Nanobody substitutions against UPF0250 protein CL799_03335

The target is UPF0250 protein CL799_03335 from Gammaproteobacteria.

Target sequence: MNKESLLEYPTEFPIKALGRKHPDFREHVLKVIAIHAQFDNENDVREQISSNGNFISVTVTFMAENQEQVDSIYQSLHEHELVLMVF

Starting nanobody, numbered sequentially along the chain: QVQLQESGGGLVQAGGSLRLSCAASGGTISSSNMGWFRQAPGKEREFVAASLRAVDSTYYADSVRGRFTISRDNAKNTVYLEMNSLKPEDTAVYYCAALTSRYGYAGSPSSYDFWGQGTQVTVSS

Structure prediction before any mutation:
């Protein structure tokens, strides 16, 4: 119990990963998240390209069970070489 | 309610290969993460491999990466574990498991809702 949860779990949780435009970025982000959470690839995933075309973001909405799960996803995404930021 | 039955275990010499099967009934595996776990005597059940539904991809423990391959055949409602280059430390009871809930880490036994009864794999030196 080293952290305080501000959310009532379980809850829908959107998590967003940002990286430089890369043809495999979506696939890599989704694999990392799928290790930790369940989601529907067709309905729970949004992809956006920045206005200047240099960056891509992938947002996955999943049913988060607790803060530890969310923190594990953040950590795993931050460790991925293609991921610049996680929101 | 999903029921899982492993088969294909046995005795094999080090360096050998085995293919485990996990047949599912009472529900389809196409909507679930499927995993293989193993438990050696006196040790805790540990993660081996998972087939991830959301991205049609796989996830392996470091100790088996490159030697083991998990696959699934949705038409046969069956998951496989191809084990190559077997070592004595791979000796364990191997369990198939299904993660059907909306939660959970694919590498944690506690995330899996349904389990098979296990099949023994023994690797002799």

All structures and binding effects here are computed rather than measured, and they may be mistaken.

The first mutant of the nanobody is p.Tyr59Gln + p.Ser101Arg. Tyr59, in CDR2, rests against target Ile35, while Ser101, in CDR3, only grazes target Gln38. Predicted binding is reduced, and the starting design remains the running best. The mutant has no reliable placement on the target. Glutamine may cover isoleucine less well than a ring does, or arginine may be too bulky.

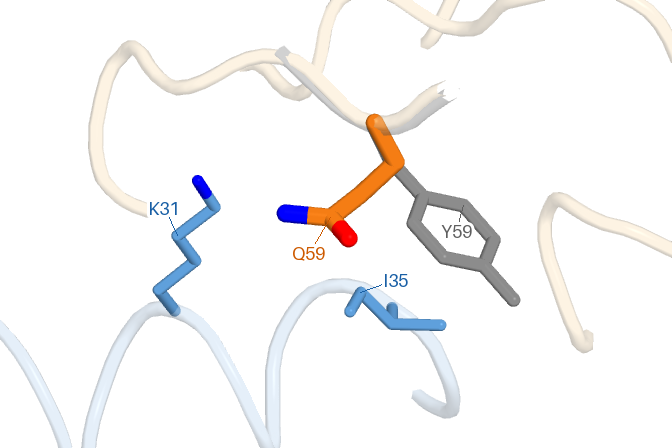
p.Tyr59Gln overlaid on the starting pose near target Lys31 and Ile35, with the old side chain gray, the new one orange and target residues blue. Dashes in these pictures mark polar contacts in a single prediction; the discussion ignores those that don't recur across predictions.

In CDR2, p.Arg53Trp + p.Ala54Ser replaces an arginine that brushes target Gln38 and Phe39 and an alanine that lies against Phe39. The pair is expected to enhance affinity and becomes the running best. Trp53 packs against both loop residues, and Ser54 keeps the Phe39 contact while hydrogen bonding to its backbone. The broad ring and the added hydroxyl could each contribute.

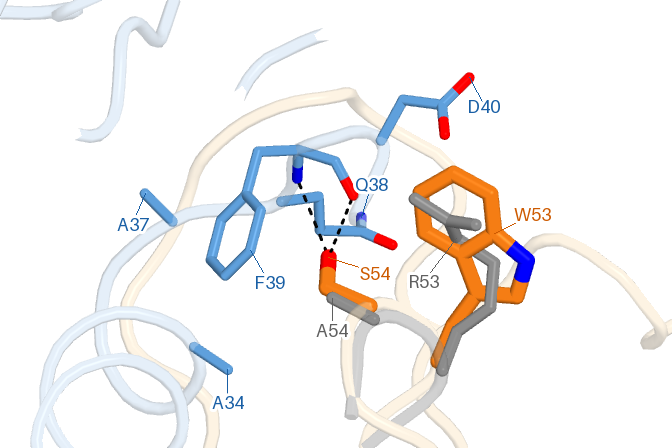
p.Arg53Trp + p.Ala54Ser beside target Gln38, Phe39 and Asp40.

The mutant p.Leu52Phe + p.Tyr103Glu changes Leu52, which sits on Ala34 and Ile35 of a target helix, and CDR3's Tyr103, which leans on target Glu65. Predicted affinity decreases sharply, and no dependable pose emerges. Phenylalanine may crowd the helix, and the new glutamate could repel Glu65.

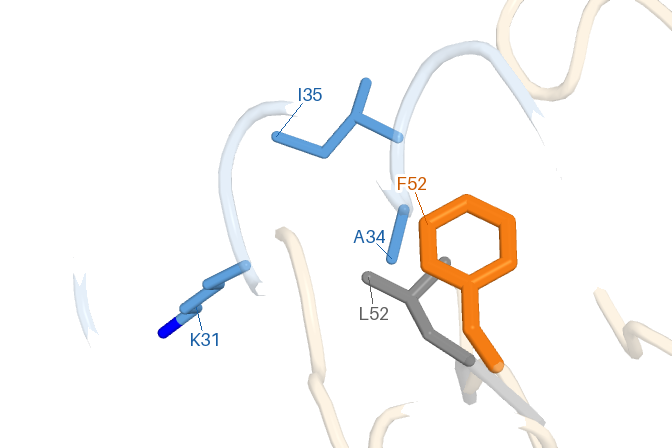
p.Leu52Phe overlaid on the earlier pose near target Lys31, Ala34 and Ile35.

Next is p.Asn33Tyr + p.Ser54Ala. Asn33, in CDR1, contacts target Gln38, and Ser54 supplies the hydrogen bond to the backbone of target Phe39. This mutant is predicted to bind much more weakly, with an uncertain position on the target. Alanine cannot make the hydroxyl's bond, and tyrosine may not fit beside Gln38.

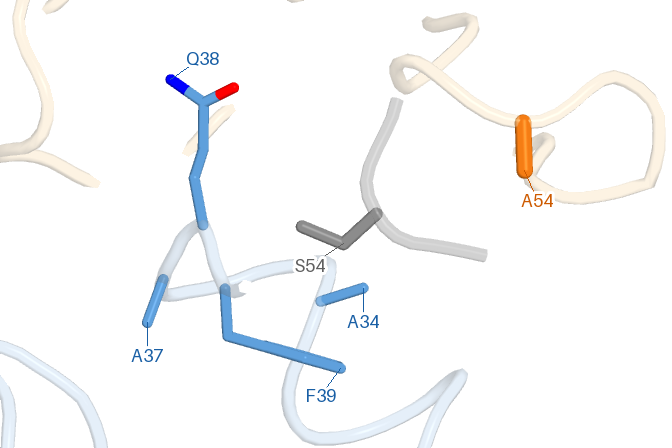
p.Ser54Ala overlaid on the earlier pose near target Ala37, Gln38 and Phe39.

With p.Asn33Phe + p.Tyr59Phe, the nanobody alters its Asn33 contact with target Gln38 and its Tyr59 contact with target Ile35. The combination is computed to be strongly unfavorable and gives no trustworthy complex. Position 59 loses only a hydroxyl, so suspicion falls more on the ring replacing the small polar Asn33, although neither substitution is tested alone.

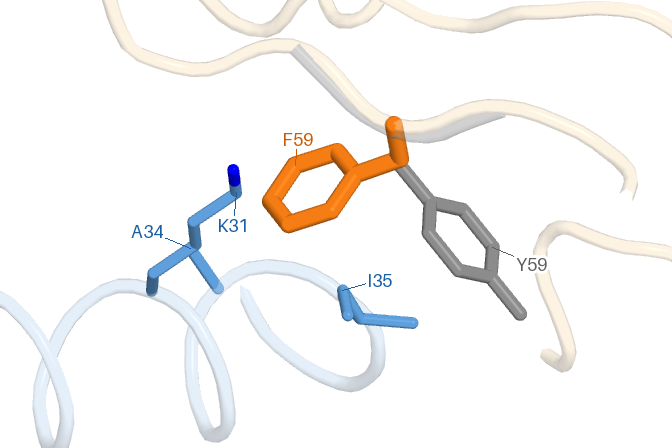
p.Tyr59Phe overlaid on the earlier pose near target Lys31, Ala34 and Ile35.

In p.Ser31Thr + p.Leu52Phe, the outgoing residues are a CDR1 serine at the fringe of target Gln38 and the leucine on target Ala34 and Ile35. Predicted binding is greatly reduced, and the docking is unresolved. Phe52 has now fared poorly with two different partners, which suggests that its rigid ring suits the helix less well than leucine.

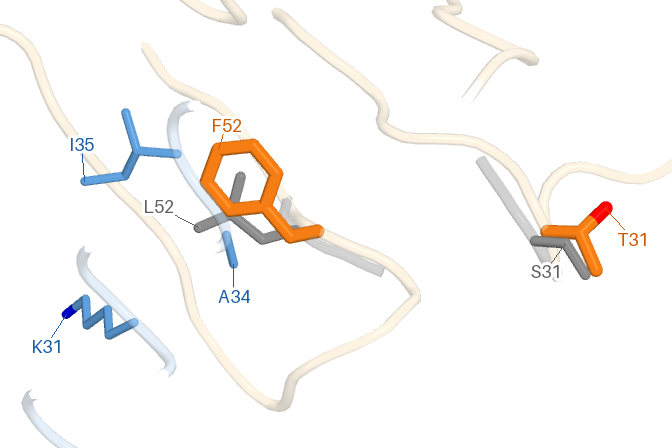
p.Leu52Phe, from p.Ser31Thr + p.Leu52Phe, overlaid on the earlier pose near target Ala34 and Ile35.

The single substitution p.Gly104Trp falls in CDR3, where the glycine lightly touches target Ile35, His36, Ala37 and Gln69. It is expected to reduce affinity. Despite its size, Trp104 only skims the first three and no longer reaches Gln69. The loop may need glycine's compactness or backbone freedom here.

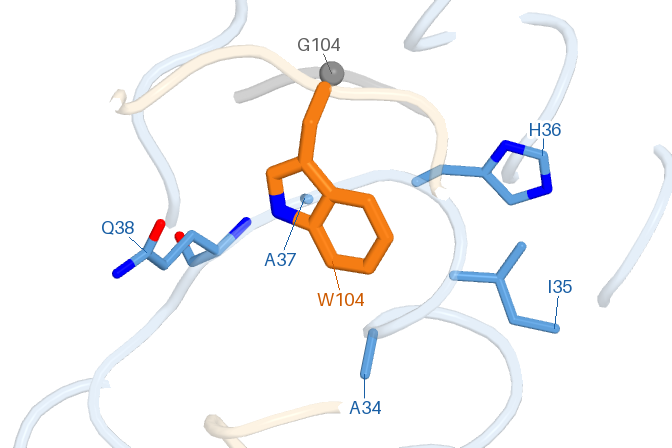
p.Gly104Trp beside target Ile35, His36 and Ala37.

Also in CDR3, p.Leu99Gly + p.Tyr103Leu replaces a leucine in marginal contact with target Gln38 and the tyrosine against target Glu65. Predicted affinity falls steeply, with no settled binding mode. Those modest contacts explain little, though a glycine at 99 might loosen the base of the loop.

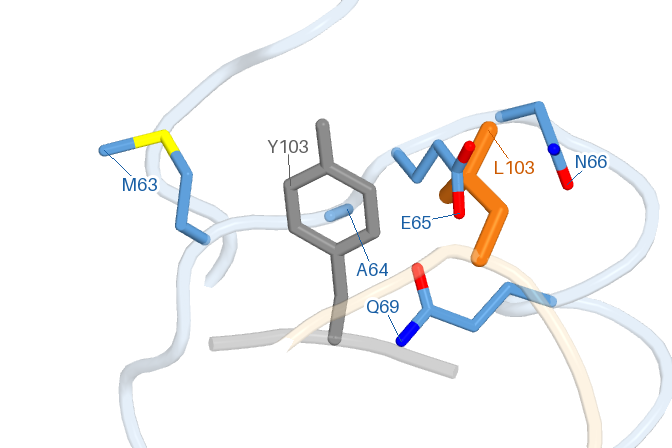
p.Tyr103Leu overlaid on the earlier pose near target Met63, Glu65 and Gln69.

On its own, p.Leu99Met changes the same leucine at the edge of target Gln38. Predicted binding is improved, and this mutant becomes the running best. Met99 packs against Gln38 and hydrogen bonds to it through its own backbone, while nanobody Ala106 loses its packing against target Ile35. The unbranched, flexible side chain probably lets this stretch of CDR3 settle closer to Gln38.

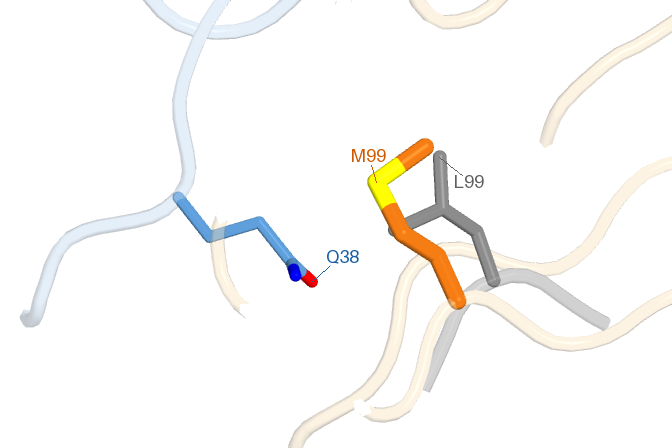
p.Leu99Met beside target Gln38.

Back in CDR2, p.Ser57Asp + p.Thr58Ala replaces a serine lying against target Lys31 and a threonine that by now has no steady target contact. Predicted affinity increases, and both substitutions are carried forward. Asp57 forms a salt bridge with Lys31, and the Ala58 backbone hydrogen bonds to the same lysine. The charge pairing plausibly outweighs having target Glu27 near the aspartate. Elsewhere, nanobody Arg102 gains a backbone hydrogen bond to target Gln38 and Tyr103 reaches target Met63, while Val55 loses its packing against target Phe39.

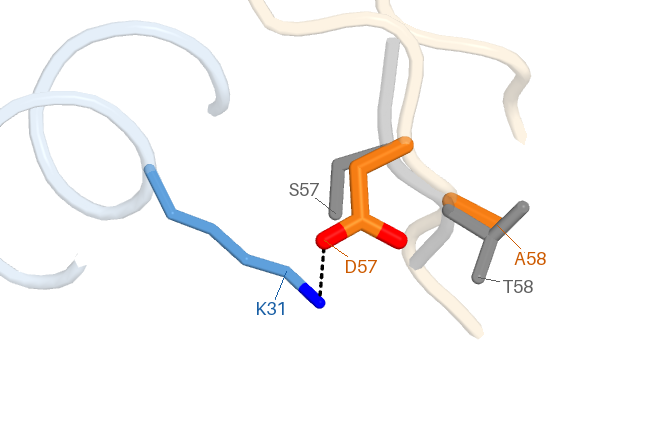
p.Ser57Asp + p.Thr58Ala beside target Lys31.

The mutant p.Asp57Phe + p.Tyr59Ser acts on the aspartate paired with target Lys31 and the tyrosine covering target Ile35. It is computed to be highly unfavorable, and no convincing pose is found. Phenylalanine cannot form the salt bridge and serine offers little nonpolar surface, so two holds on the helix are probably lost together.

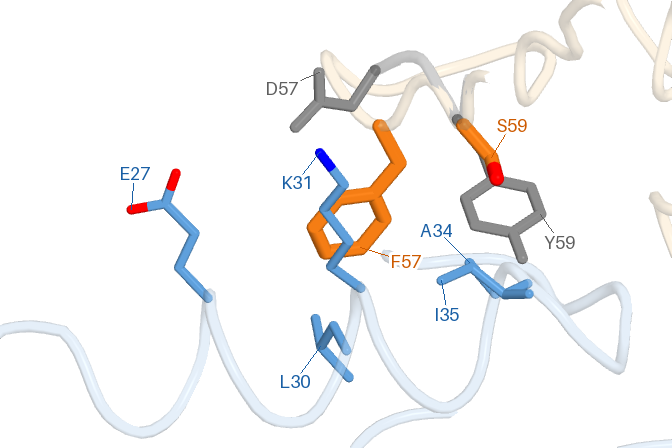
p.Asp57Phe + p.Tyr59Ser overlaid on the earlier pose near target Glu27, Lys31 and Ile35.

In p.Asn33Ser + p.Trp53His, both outgoing residues now hydrogen bond to and pack against target Gln38, Asn33 bonding through its backbone. Trp53 also covers target Phe39 and Asp40. The pair is expected to reduce affinity substantially. Ser33 has no lasting contact, and His53 merely grazes Gln38. The nanobody's backbone hydrogen bonds from Ser54 to target Asn41 and from Arg102 to Gln38 disappear, although Ala106 packs against target Ile35 again. The smaller side chains seem unable to hold the target loop.

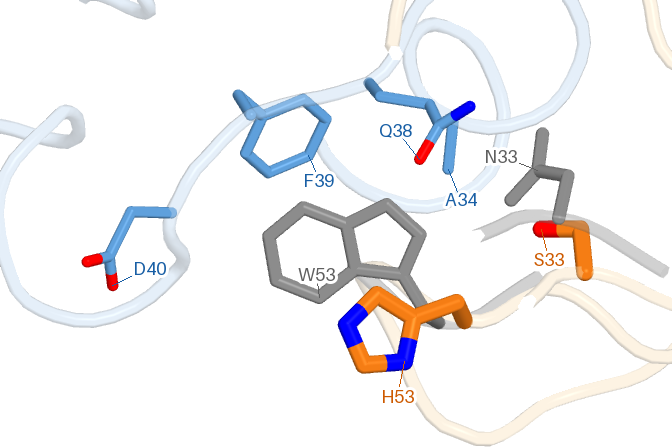
p.Asn33Ser + p.Trp53His beside target Gln38, Phe39 and Asp40.

The substitutions p.Asp57Ser + p.Tyr105Pro affect the salt bridge to target Lys31 and a CDR3 tyrosine resting on target Ile35 and His36. The mutant is predicted to bind far more weakly and cannot be placed reliably. Earlier designs dock with Ser57, so proline is the likelier cause. It removes the aromatic ring and may distort the backbone beside nanobody Ala106, which hydrogen bonds to Ile35.

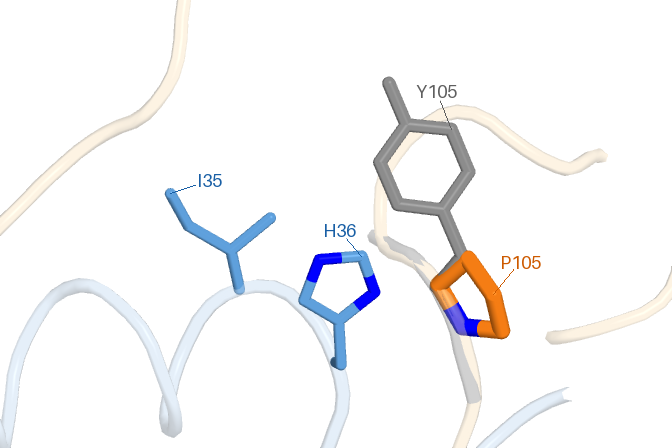
p.Tyr105Pro overlaid on the earlier pose near target Ile35 and His36.

In p.Tyr103Gly + p.Ser108Asp, the CDR3 tyrosine being replaced packs against target Gln38, Met63 and Glu65, whereas the serine has no consistent contact. This mutant is predicted to bind more tightly and takes over as the running best. Gly103 only brushes Glu65, and Asp108 makes no steady contact either, so the contacts do not explain the gain. A change in loop shape or overall charge is possible.

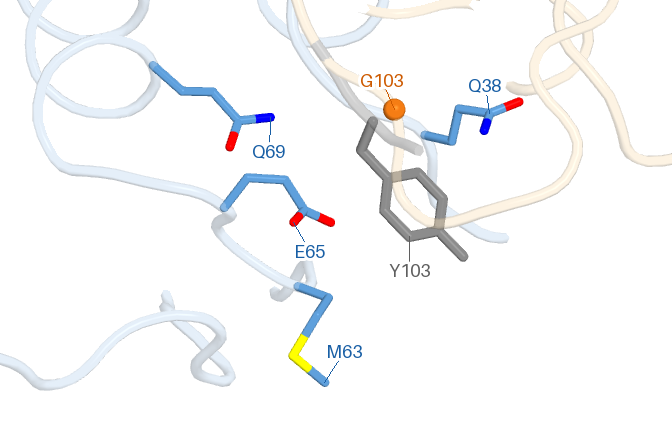
p.Tyr103Gly near target Gln38, Met63 and Glu65.

The mutant p.Asn33Thr + p.Val55Asp changes the asparagine against target Gln38 and a CDR2 valine nestled among target Leu30, Lys31 and Ala34. Predicted affinity decreases markedly, and the pose is indeterminate. Aspartate would put a charge against largely nonpolar helix surface, which is probably costly even with Lys31 nearby. Thr33 may share the responsibility.

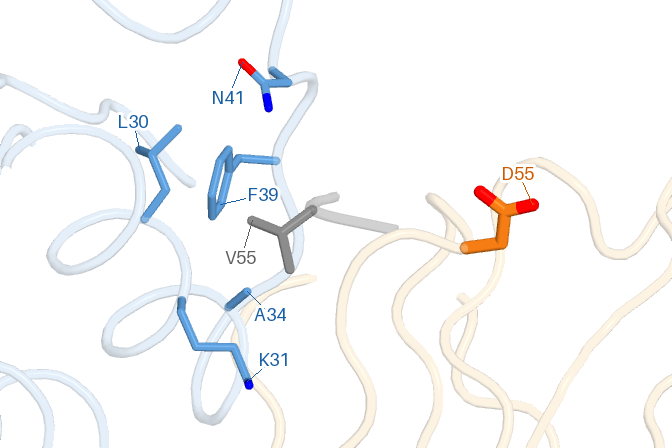
p.Val55Asp overlaid on the earlier pose near target Leu30, Lys31 and Ala34.

In CDR3, p.Arg102Tyr + p.Ala106Ser replaces an arginine now only loosely touching target Gln38 and Glu65 and an alanine joined backbone to backbone with target Ile35. Predicted binding is much reduced, with no credible docking. Serine could in principle keep that hydrogen bond, so the contacts give no clear cause. Losing a positive charge near Glu65 may matter.

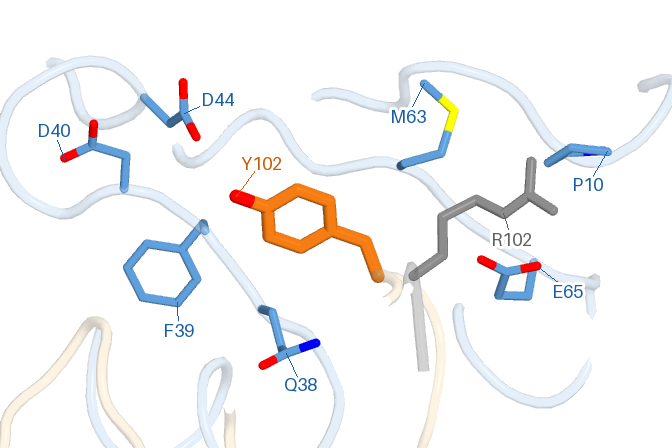
p.Arg102Tyr overlaid on the earlier pose near target Gln38, Asp40 and Glu65.

With p.Leu52Val + p.Gly104Asn, the nanobody exchanges the leucine now spanning target Lys31, Ala34 and Ile35 and the glycine skimming target Ile35, His36, Ala37 and Gln69. The pair is computed to be very unfavorable. Asn104 packs against Gln69, but Val52 retains only a faint contact with Ala34, and the backbone hydrogen bond to target Gln38 shifts from nanobody Met99 to Thr100. Valine appears too short, and a side chain at 104 may again disturb CDR3.

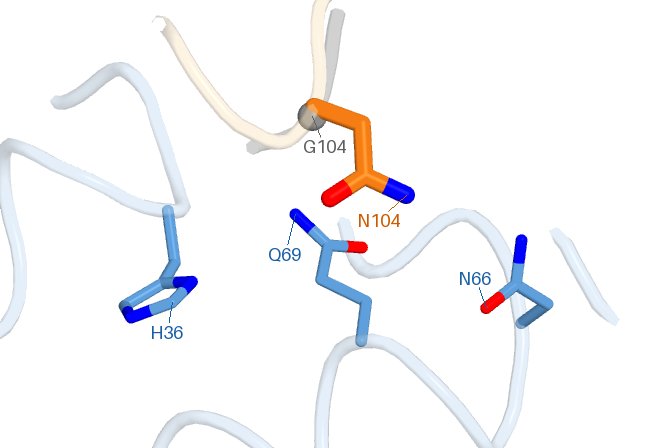
p.Gly104Asn beside target His36, Asn66 and Gln69.

The mutant p.Leu52Tyr + p.Arg102Tyr changes that same leucine on the target helix and the arginine bordering target Gln38 and Glu65. It is expected to reduce affinity greatly and yields no well-defined complex. The result fits both a poor tolerance for rings at 52 and a preference for arginine at 102, without separating them.

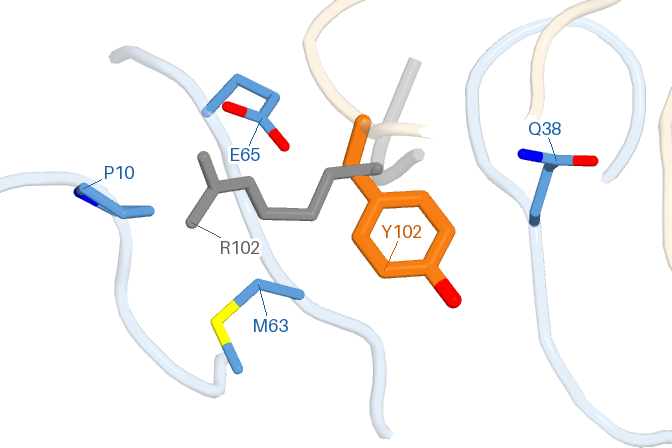
p.Arg102Tyr, from p.Leu52Tyr + p.Arg102Tyr, overlaid on the earlier pose near target Gln38, Met63 and Glu65.

The best design overall carries p.Arg53Trp + p.Ala54Ser + p.Ser57Asp + p.Thr58Ala + p.Leu99Met + p.Tyr103Gly + p.Ser108Asp. It is predicted to bind far more tightly than the starting nanobody, and its interface is modelled with confidence.

Final sequence: QVQLQESGGGLVQAGGSLRLSCAASGGTISSSNMGWFRQAPGKEREFVAASLWSVDDAYYADSVRGRFTISRDNAKNTVYLEMNSLKPEDTAVYYCAAMTSRGGYAGDPSSYDFWGQGTQVTVSS

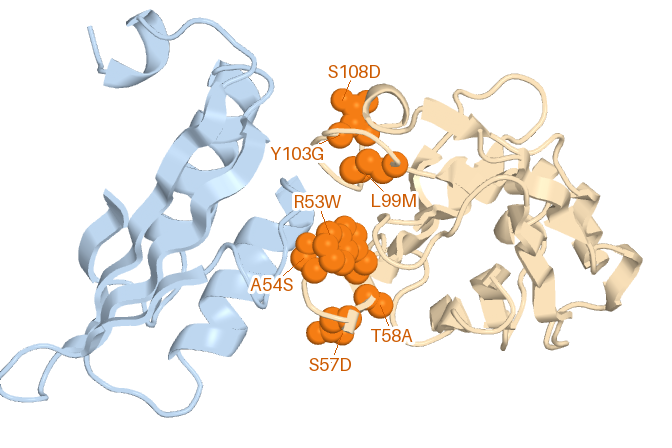
The whole final complex, with the target pale blue, the nanobody pale orange and side chains that differ from the start shown as orange spheres.

The predictions favor a binder that holds both the target helix from Leu30 to His36 and the following loop from Gln38 to Asn41. On the helix, they favor medium-sized aliphatic residues, nanobody Leu52 and Val55, around target Ala34, with Tyr59 and Tyr105 covering target Ile35 and Ala106 bonding to its backbone. Target Lys31 suits an acidic partner, Asp57, together with a backbone hydrogen bond from Ala58.

On the loop, the predictions favor a large aromatic, Trp53, across target Gln38, Phe39 and Asp40, and a small hydroxyl residue, Ser54, for the Phe39 backbone. Nanobody Asn33 and a flexible Met99 both pack against target Gln38 and bond to it through their backbones. Packing against target Met63 and Glu65 appears dispensable.

In the nanobody, the predictions argue against rings or a shorter side chain at 52, a charge at 55, proline at 105, shrinking Trp53, and replacing Asn33, Tyr59, Arg102 or Gly104. Only p.Leu99Met and p.Gly104Trp are tested alone, so the other preferences are inferred from paired substitutions.